Engineer: The target is subunit IIA of a PTS fructose transporter from Lacticaseibacillus rhamnosus, possibly just one domain of it.

Target sequence: MVTIILTSHGSYAQGIYDTLACFSKDLNNVHTLCLGDDSIYDFNAKAESLIASVTGDVLVMADMFQGTPFKTFYTLLRDRKKAKIVVNISFVDALTALLNHQNELSFVVQQVLDNPGVQEVSTGTLIQDTRPDDE

Starting design, a 73-residue minibinder: SSYEEAIEFQLSEPYLESPAEEMTDPLREFFRWFLQQARQALAQVGGDEARRIRLEGRIRYSEAILAVAARMQ

Modelled complex:
């Protein structure tokens, strides 16, 4: 069982959480921490409290590498064996983690890492097939 | 190995039933994307055996959930 922590500058993590609610009714293992207008000290205190409440496997999913949300959780988790951090996440990465959360932490992380990043979609080929079957 | 055990757990009936019972149009779209993404990546995987096994596992998982959901409908 993996506890998921979504963290970001601004409301990005909350937006991901709200979108996950459109796909699943059970988000009890998903937490958010957004760095908004609150001071960094308040953010860090909340992050510490949240990590202290989690006793099992934890996956932190952060908006960007080397941002304040990432650095806070990296410092809190650096010596914790049952913790992983992934960065530069999209919504599909969060949903992938959620749907796999009952599996082992390393498996969940690898599922996320196997997702593509940003993809360009060609529009020039749609003339031949106006009803894609596999979308 | 532990990865193979994780794949077998993911394919177990209890693990498949919750997403299948809650299958909505958005969730079906996601599993179709998951399936197609894995197929596309597998076609380009080359000699990376570990990645091939992971992508094949994702295909089996996505197909299994969609098949169970279809039987529940």
């Amino acid at each position: 069982m993996v506890t998921i922590i979504l963290t970001s500058h601004g409301s990005y993590a909350q937006g991901i959480y709200d979108t996950l609610a459109c796909f699943s009714k059970d988000l009890n293992n998903v937490h958010t921490l957004c760095l908004g207008d609150d001071s960094i000290y308040d953010f860090n205190a909340k992050a510490e409290s949240l990590i202290a409440s989690v006793t099992g496997d934890v996956l932190v999913m952060a908006d960007m590498f080397q941002g304040t949300p990432f650095k806070t959780f990296y410092t809190l988790l650096r010596d914790r064996k049952k913790a992983k951090i992934v960065v530069n996440i999209s919504f599909v990465d969060a949903l992938t983690a959620l749907l796999n959360h009952q599996n082992e932490l390393s498996f969940v992380v690898q599922q996320v890492l196997d997702n593509p990043g940003v993809q360009e979609v060609s529009t020039g080929t749609l003339i031949q097939d106006t009803r894609p079957d596999d979308e | 190995s532990s990865y193979e055990e994780a794949i077998e757990f993911q394919l177990s009936e209890p693990y498949l039933e919750s997403p299948a019972e809650e299958m909505t149009d958005p969730l079906r779209e996601f599993f179709r994307w998951f399936l197609q993404q894995a197929r596309q990546a597998l076609a380009q995987v080359g000699g990376d055996e570990a990645r091939r096994i992971r992508l094949e596992g994702r295909i089996r998982y996505s197909e299994a959930i969609l098949a169970v959901a279809a039987r529940m409908q």

Where is the site?

Analyst: It is mostly helical. The target offers nonpolar F23, V92, L95, L99, F107 and P116, alongside polar T96, N100, Q102, N103, Q111, N115 and acidic D114. All structures and binding effects here are computed, not measured, and could be mistaken.

Engineer: Each candidate carries binder replacements and is compared with the best design so far. Does the W33Y candidate lose affinity?

Analyst: Yes, the predicted loss is large. W33, on the binder's third helix, rests against the target's V92 and P116. Tyrosine is smaller and may cover that nonpolar patch poorly, though the candidate has no reliable pose to show it.

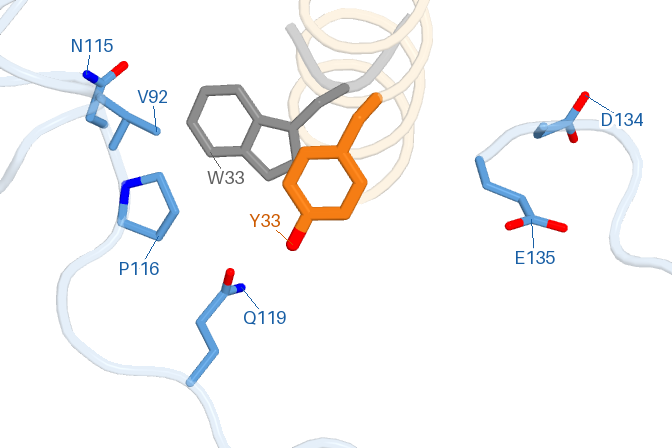
W33Y overlaid on the earlier pose near target V92 and P116, with the old side chain gray, the new one orange and target residues blue. The close-ups each come from a single predicted structure, whose polar contacts are dashed; the description keeps to bonds found in a majority of the models.

Engineer: Is A6Q a gain or a loss for binding?

Analyst: Seemingly a large loss. Alanine in the first helix touches target F107 and hydrogen-bonds through its backbone to N103. The glutamine version cannot be placed with confidence, and the old contacts don't explain why.

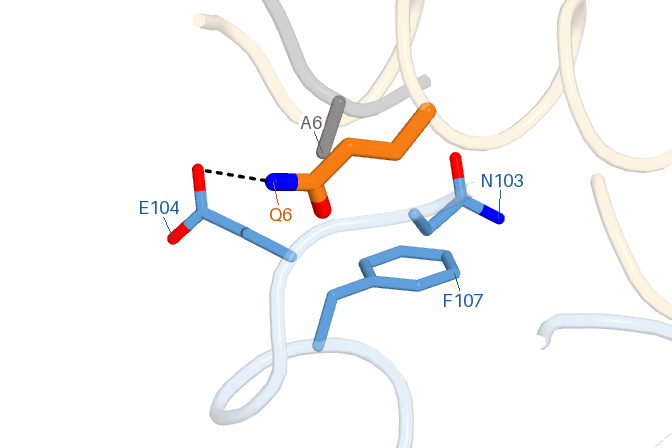
A6Q beside target N103, E104 and F107.

Engineer: What does F34Q do to binding?

Analyst: It is predicted to weaken it. F34, in the third helix, lies against target T96. The new pose is uncertain, but a flexible amide probably replaces that broad ring poorly.

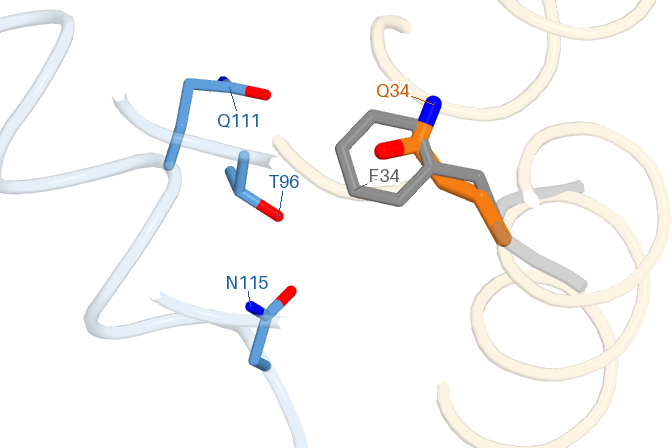
F34Q with target T96, Q111 and N115.

Engineer: What consequence does Y3P+Y15S+R58V have?

Analyst: Modelled binding becomes much weaker, with no dependable pose. Originally, binder Y3 touches target F107, Y15 hydrogen-bonds to the backbone of target L99, and R58 bonds to target Q111 and N115. The replacements remove both rings and arginine's long polar reach, so no single one can be blamed.

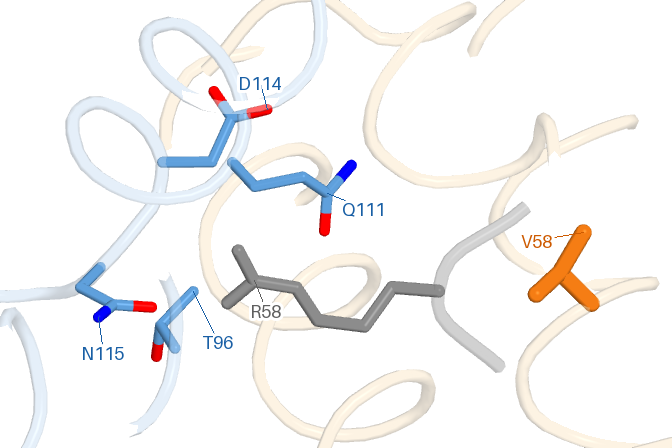
R58V overlaid on the earlier pose near target Q111 and N115.

Engineer: If Q10M were the only difference, would binding remain the same?

Analyst: No, it is expected to decrease. Q10, in the first helix, hydrogen-bonds to target N100 and leans on F107. Methionine lacks the amide for that bond, a plausible cause, although its own position is unresolved.

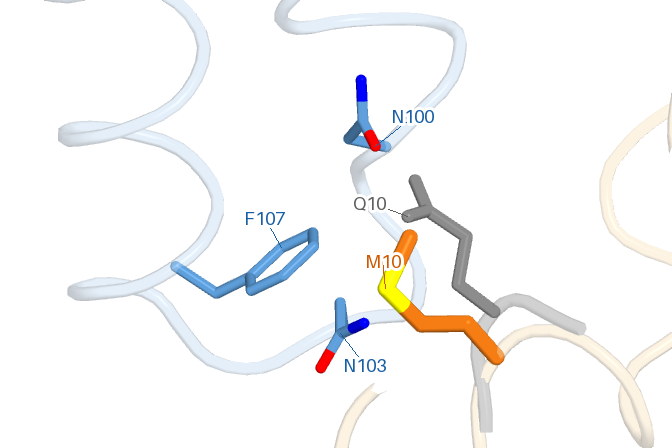
Q10M overlaid on the earlier pose near target N100, N103 and F107.

Engineer: Does E29H lose affinity?

Analyst: Yes, by a wide computed margin. E29, in the third helix, has no persistent target contact, and the histidine candidate settles into no clear pose. The contacts leave this unexplained.

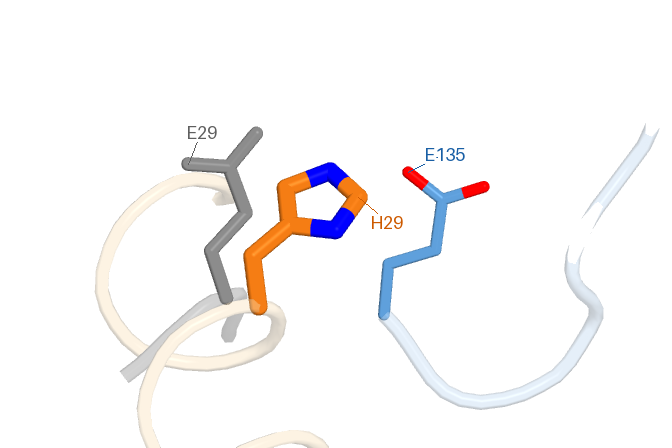
E29H overlaid on the earlier pose near target E135.

Engineer: Is A6Q+F31Y+F34Q a gain or a loss?

Analyst: A heavy predicted loss, without a trustworthy pose. F31Y adds a hydroxyl to a third-helix ring that meets target L99, which might not suit a leucine surface. But the other replacements each lose alone, so its share is unknown.

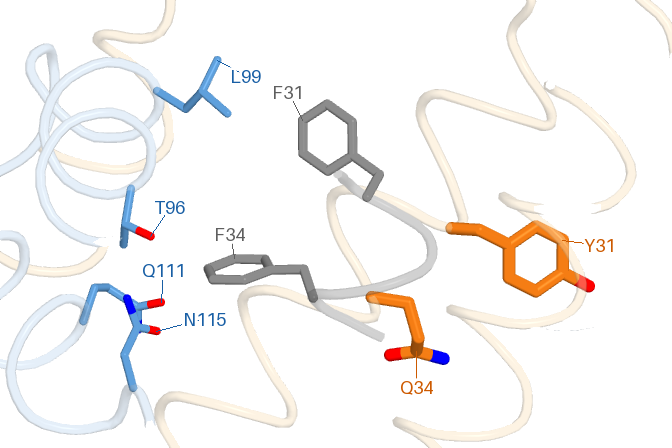
F31Y and F34Q overlaid on the earlier pose near target T96 and L99.

Engineer: What does A6Q+Q10M+A38S do to binding?

Analyst: It weakens it sharply in the prediction, leaving the docking uncertain. Binder A38 has no regular contact with the target. The others alter the first helix where it meets target N100, N103 and F107, and both lose individually, so the serine's effect is hidden.

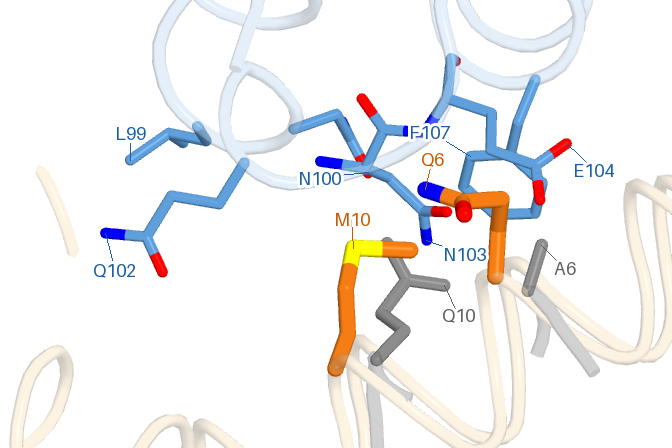
A6Q and Q10M overlaid on the earlier pose near target N100, N103 and F107.

Engineer: What consequence does Q10L have?

Analyst: Predicted binding becomes far weaker, and no firm pose emerges. Like methionine, leucine might lie against target F107 but cannot hydrogen-bond to N100. That again suggests the amide matters.

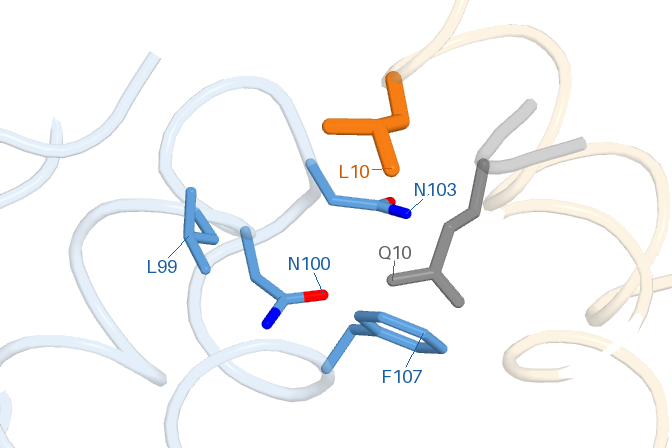
Q10L overlaid on the earlier pose near target N100, N103 and F107.

Engineer: With I7F alone, would binding stay the same?

Analyst: No, it is predicted to fall steeply. I7, in the first helix, only grazes target F107. A rigid ring may crowd that spot, but the pose is too uncertain to tell.

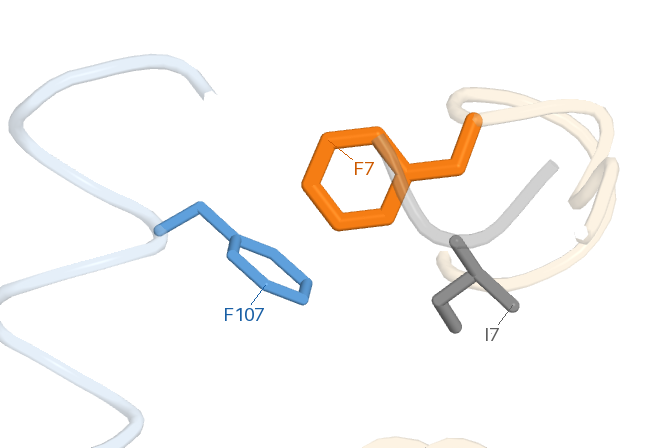
I7F overlaid on the earlier pose near target F107.

Engineer: Does R58F lose affinity?

Analyst: Yes, a great deal is predicted to go. From the fourth helix, R58 hydrogen-bonds to target N115 and to both the backbone and side chain of Q111. Phenylalanine, like valine earlier, has no side-chain donors, which may be why no convincing pose appears.

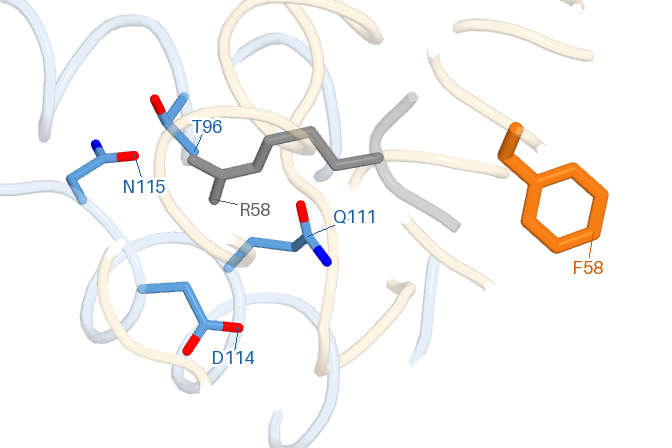
R58F overlaid on the earlier pose near target Q111 and N115.

Engineer: Is L27Y+W33L+F34N a gain or a loss?

Analyst: A large modelled loss, with the placement in doubt. These third-helix residues originally cover target L99, V92, P116 and T96. Enlarging the leucine while removing both aromatics probably spoils the fit, though their effects cannot be separated.

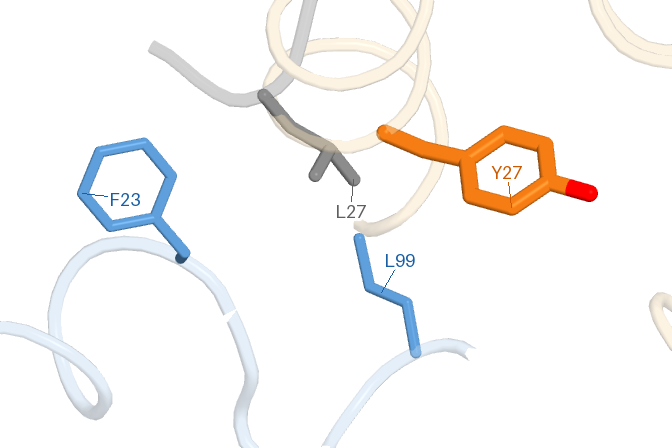
L27Y overlaid on the earlier pose near target F23 and L99.

Engineer: What does R51L do to binding?

Analyst: It is expected to weaken it greatly. R51, on the fourth helix, forms a salt bridge with target D114. No reliable pose is available for leucine, but having no charge to offer the aspartate is a likely reason.

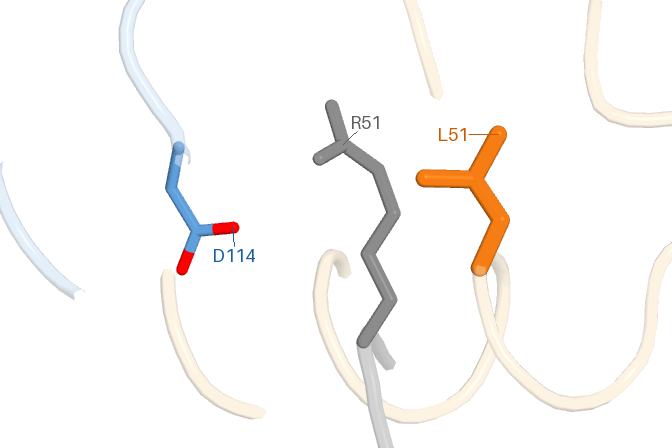
R51L overlaid on the earlier pose near target D114.

Engineer: What consequence does Q10M+Q36A+I65L have?

Analyst: Computed binding becomes much weaker, and the pose is unsettled. Binder Q36 and I65 make no lasting target contacts. Q10M removes the amide that bonds to target N100, but the contacts don't explain why the combination fares worse than Q10M alone. The starting design is still the best design so far.

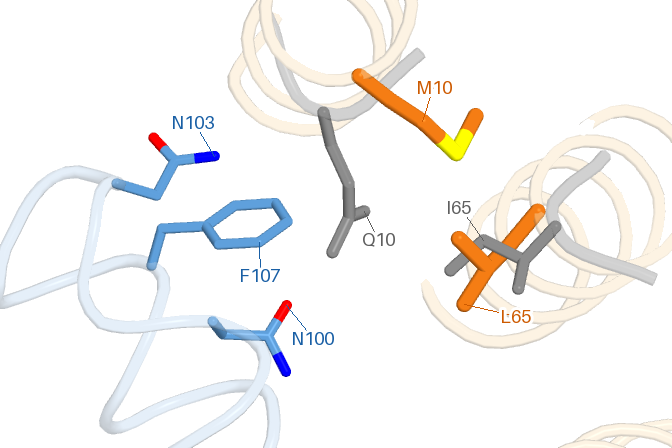
Q10M and I65L overlaid on the earlier pose, with target N100, N103 and F107.

Engineer: If A6Q+A38S+M72R were the only difference, would binding remain the same?

Analyst: No, it is predicted to increase, making this the best design so far, and all three replacements carry forward. Binder Q6 keeps alanine's contacts with target N103 and F107. It adds hydrogen bonds to N103 and to the side chain and backbone of E104, and lies against E104 too. Nearby, binder I7 settles onto target F107, and Q10 gains packing and a hydrogen bond with N103.

An amide plausibly suits this polar loop, yet A6Q loses alone and in the earlier combinations. Positions 38 and 72 have no stable target contact before or after, so the gain belongs to the set, and the contacts don't reveal why it works together.

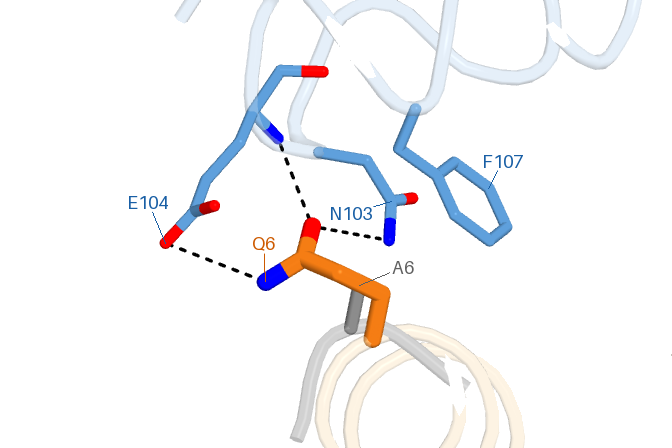
A6Q with target N103, E104 and F107.

Engineer: Does adding P19Q lose affinity?

Analyst: No, it gains a large amount of predicted affinity and is kept in the best design so far. P19, in the second helix, has no consistent target contact, and glutamine only brushes target Q102. Elsewhere, binder T24 gains a hydrogen bond to the backbone of target F23. Removing proline's backbone constraint may let this stretch sit better, since the glutamine's own contact seems too slight to explain the gain.

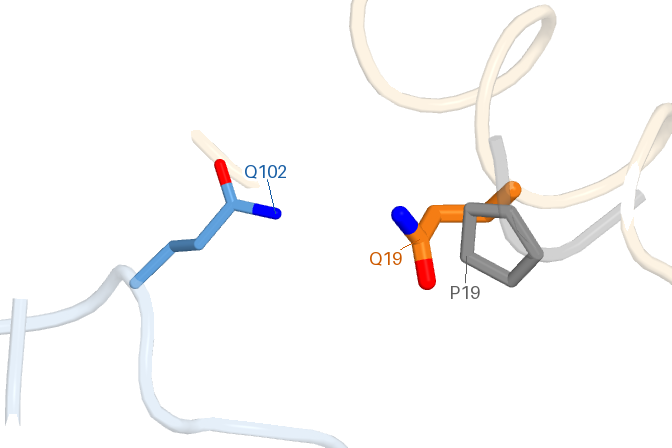
P19Q beside target Q102.

Engineer: On that design, is Q10L a gain or a loss?

Analyst: Seemingly a loss, so Q10 stays. Leucine still lies against target N103 and F107, but the hydrogen bonds to N100 and N103 disappear. So do binder Y3's bond to target Q111, Y15's contact with Q102, and T24's bond to F23. Packing alone apparently cannot replace the amide.

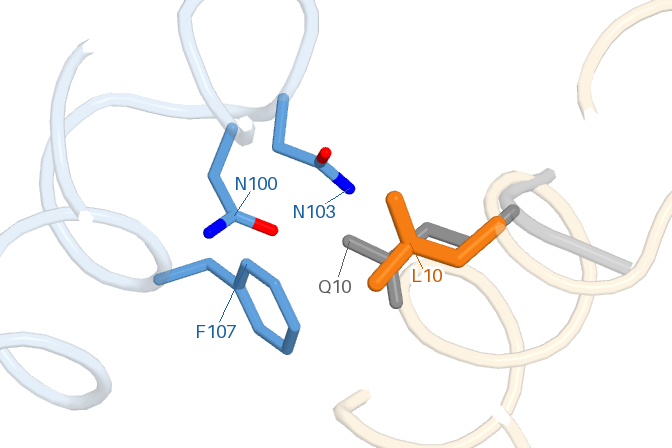
Q10L with target N100, N103 and F107.

Engineer: Which design is best overall?

Analyst: The one carrying A6Q+P19Q+A38S+M72R. It has a confidently modelled interface and is predicted to bind far better than the start.

Final sequence: SSYEEQIEFQLSEPYLESQAEEMTDPLREFFRWFLQQSRQALAQVGGDEARRIRLEGRIRYSEAILAVAARRQ

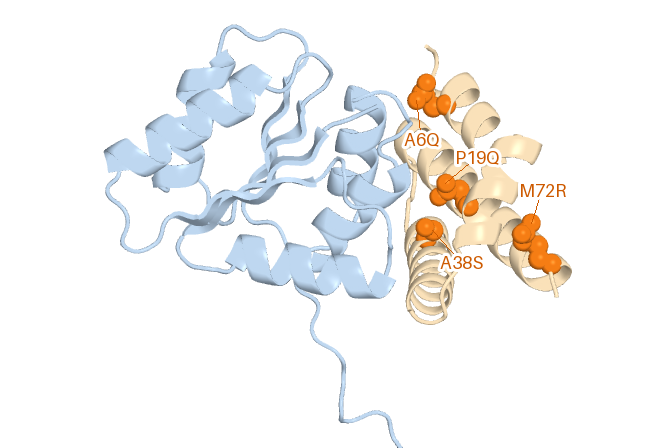
The whole final complex, with the target pale blue, the binder pale orange and side chains that differ from the start as orange spheres.

Engineer: What does this target want from a binder?

Analyst: The predictions favor a nonpolar face bordered by polar partners. Binder P26, L27, F30 and F31 cover target F23, L95 and L99, while the large aromatics W33 and F34 meet V92, P116 and T96. Binder Y3 and I7 rest on target F107, and F9 on Q102 and N103.

Around them, the models favor an amide at binder position 10 for target N100 and N103, and Y15 bonding to the L99 backbone. Arginines at 51 and 54 pair with target D114, and R58 donates hydrogen bonds to Q111 and N115. Glutamine is favored over proline at binder position 19, while glutamine at 6 is supported only alongside S38 and R72.

The predictions argue against nonpolar replacements at binder positions 10, 51 and 58, smaller or more polar side chains at 33 and 34, phenylalanine at 7, and histidine at 29.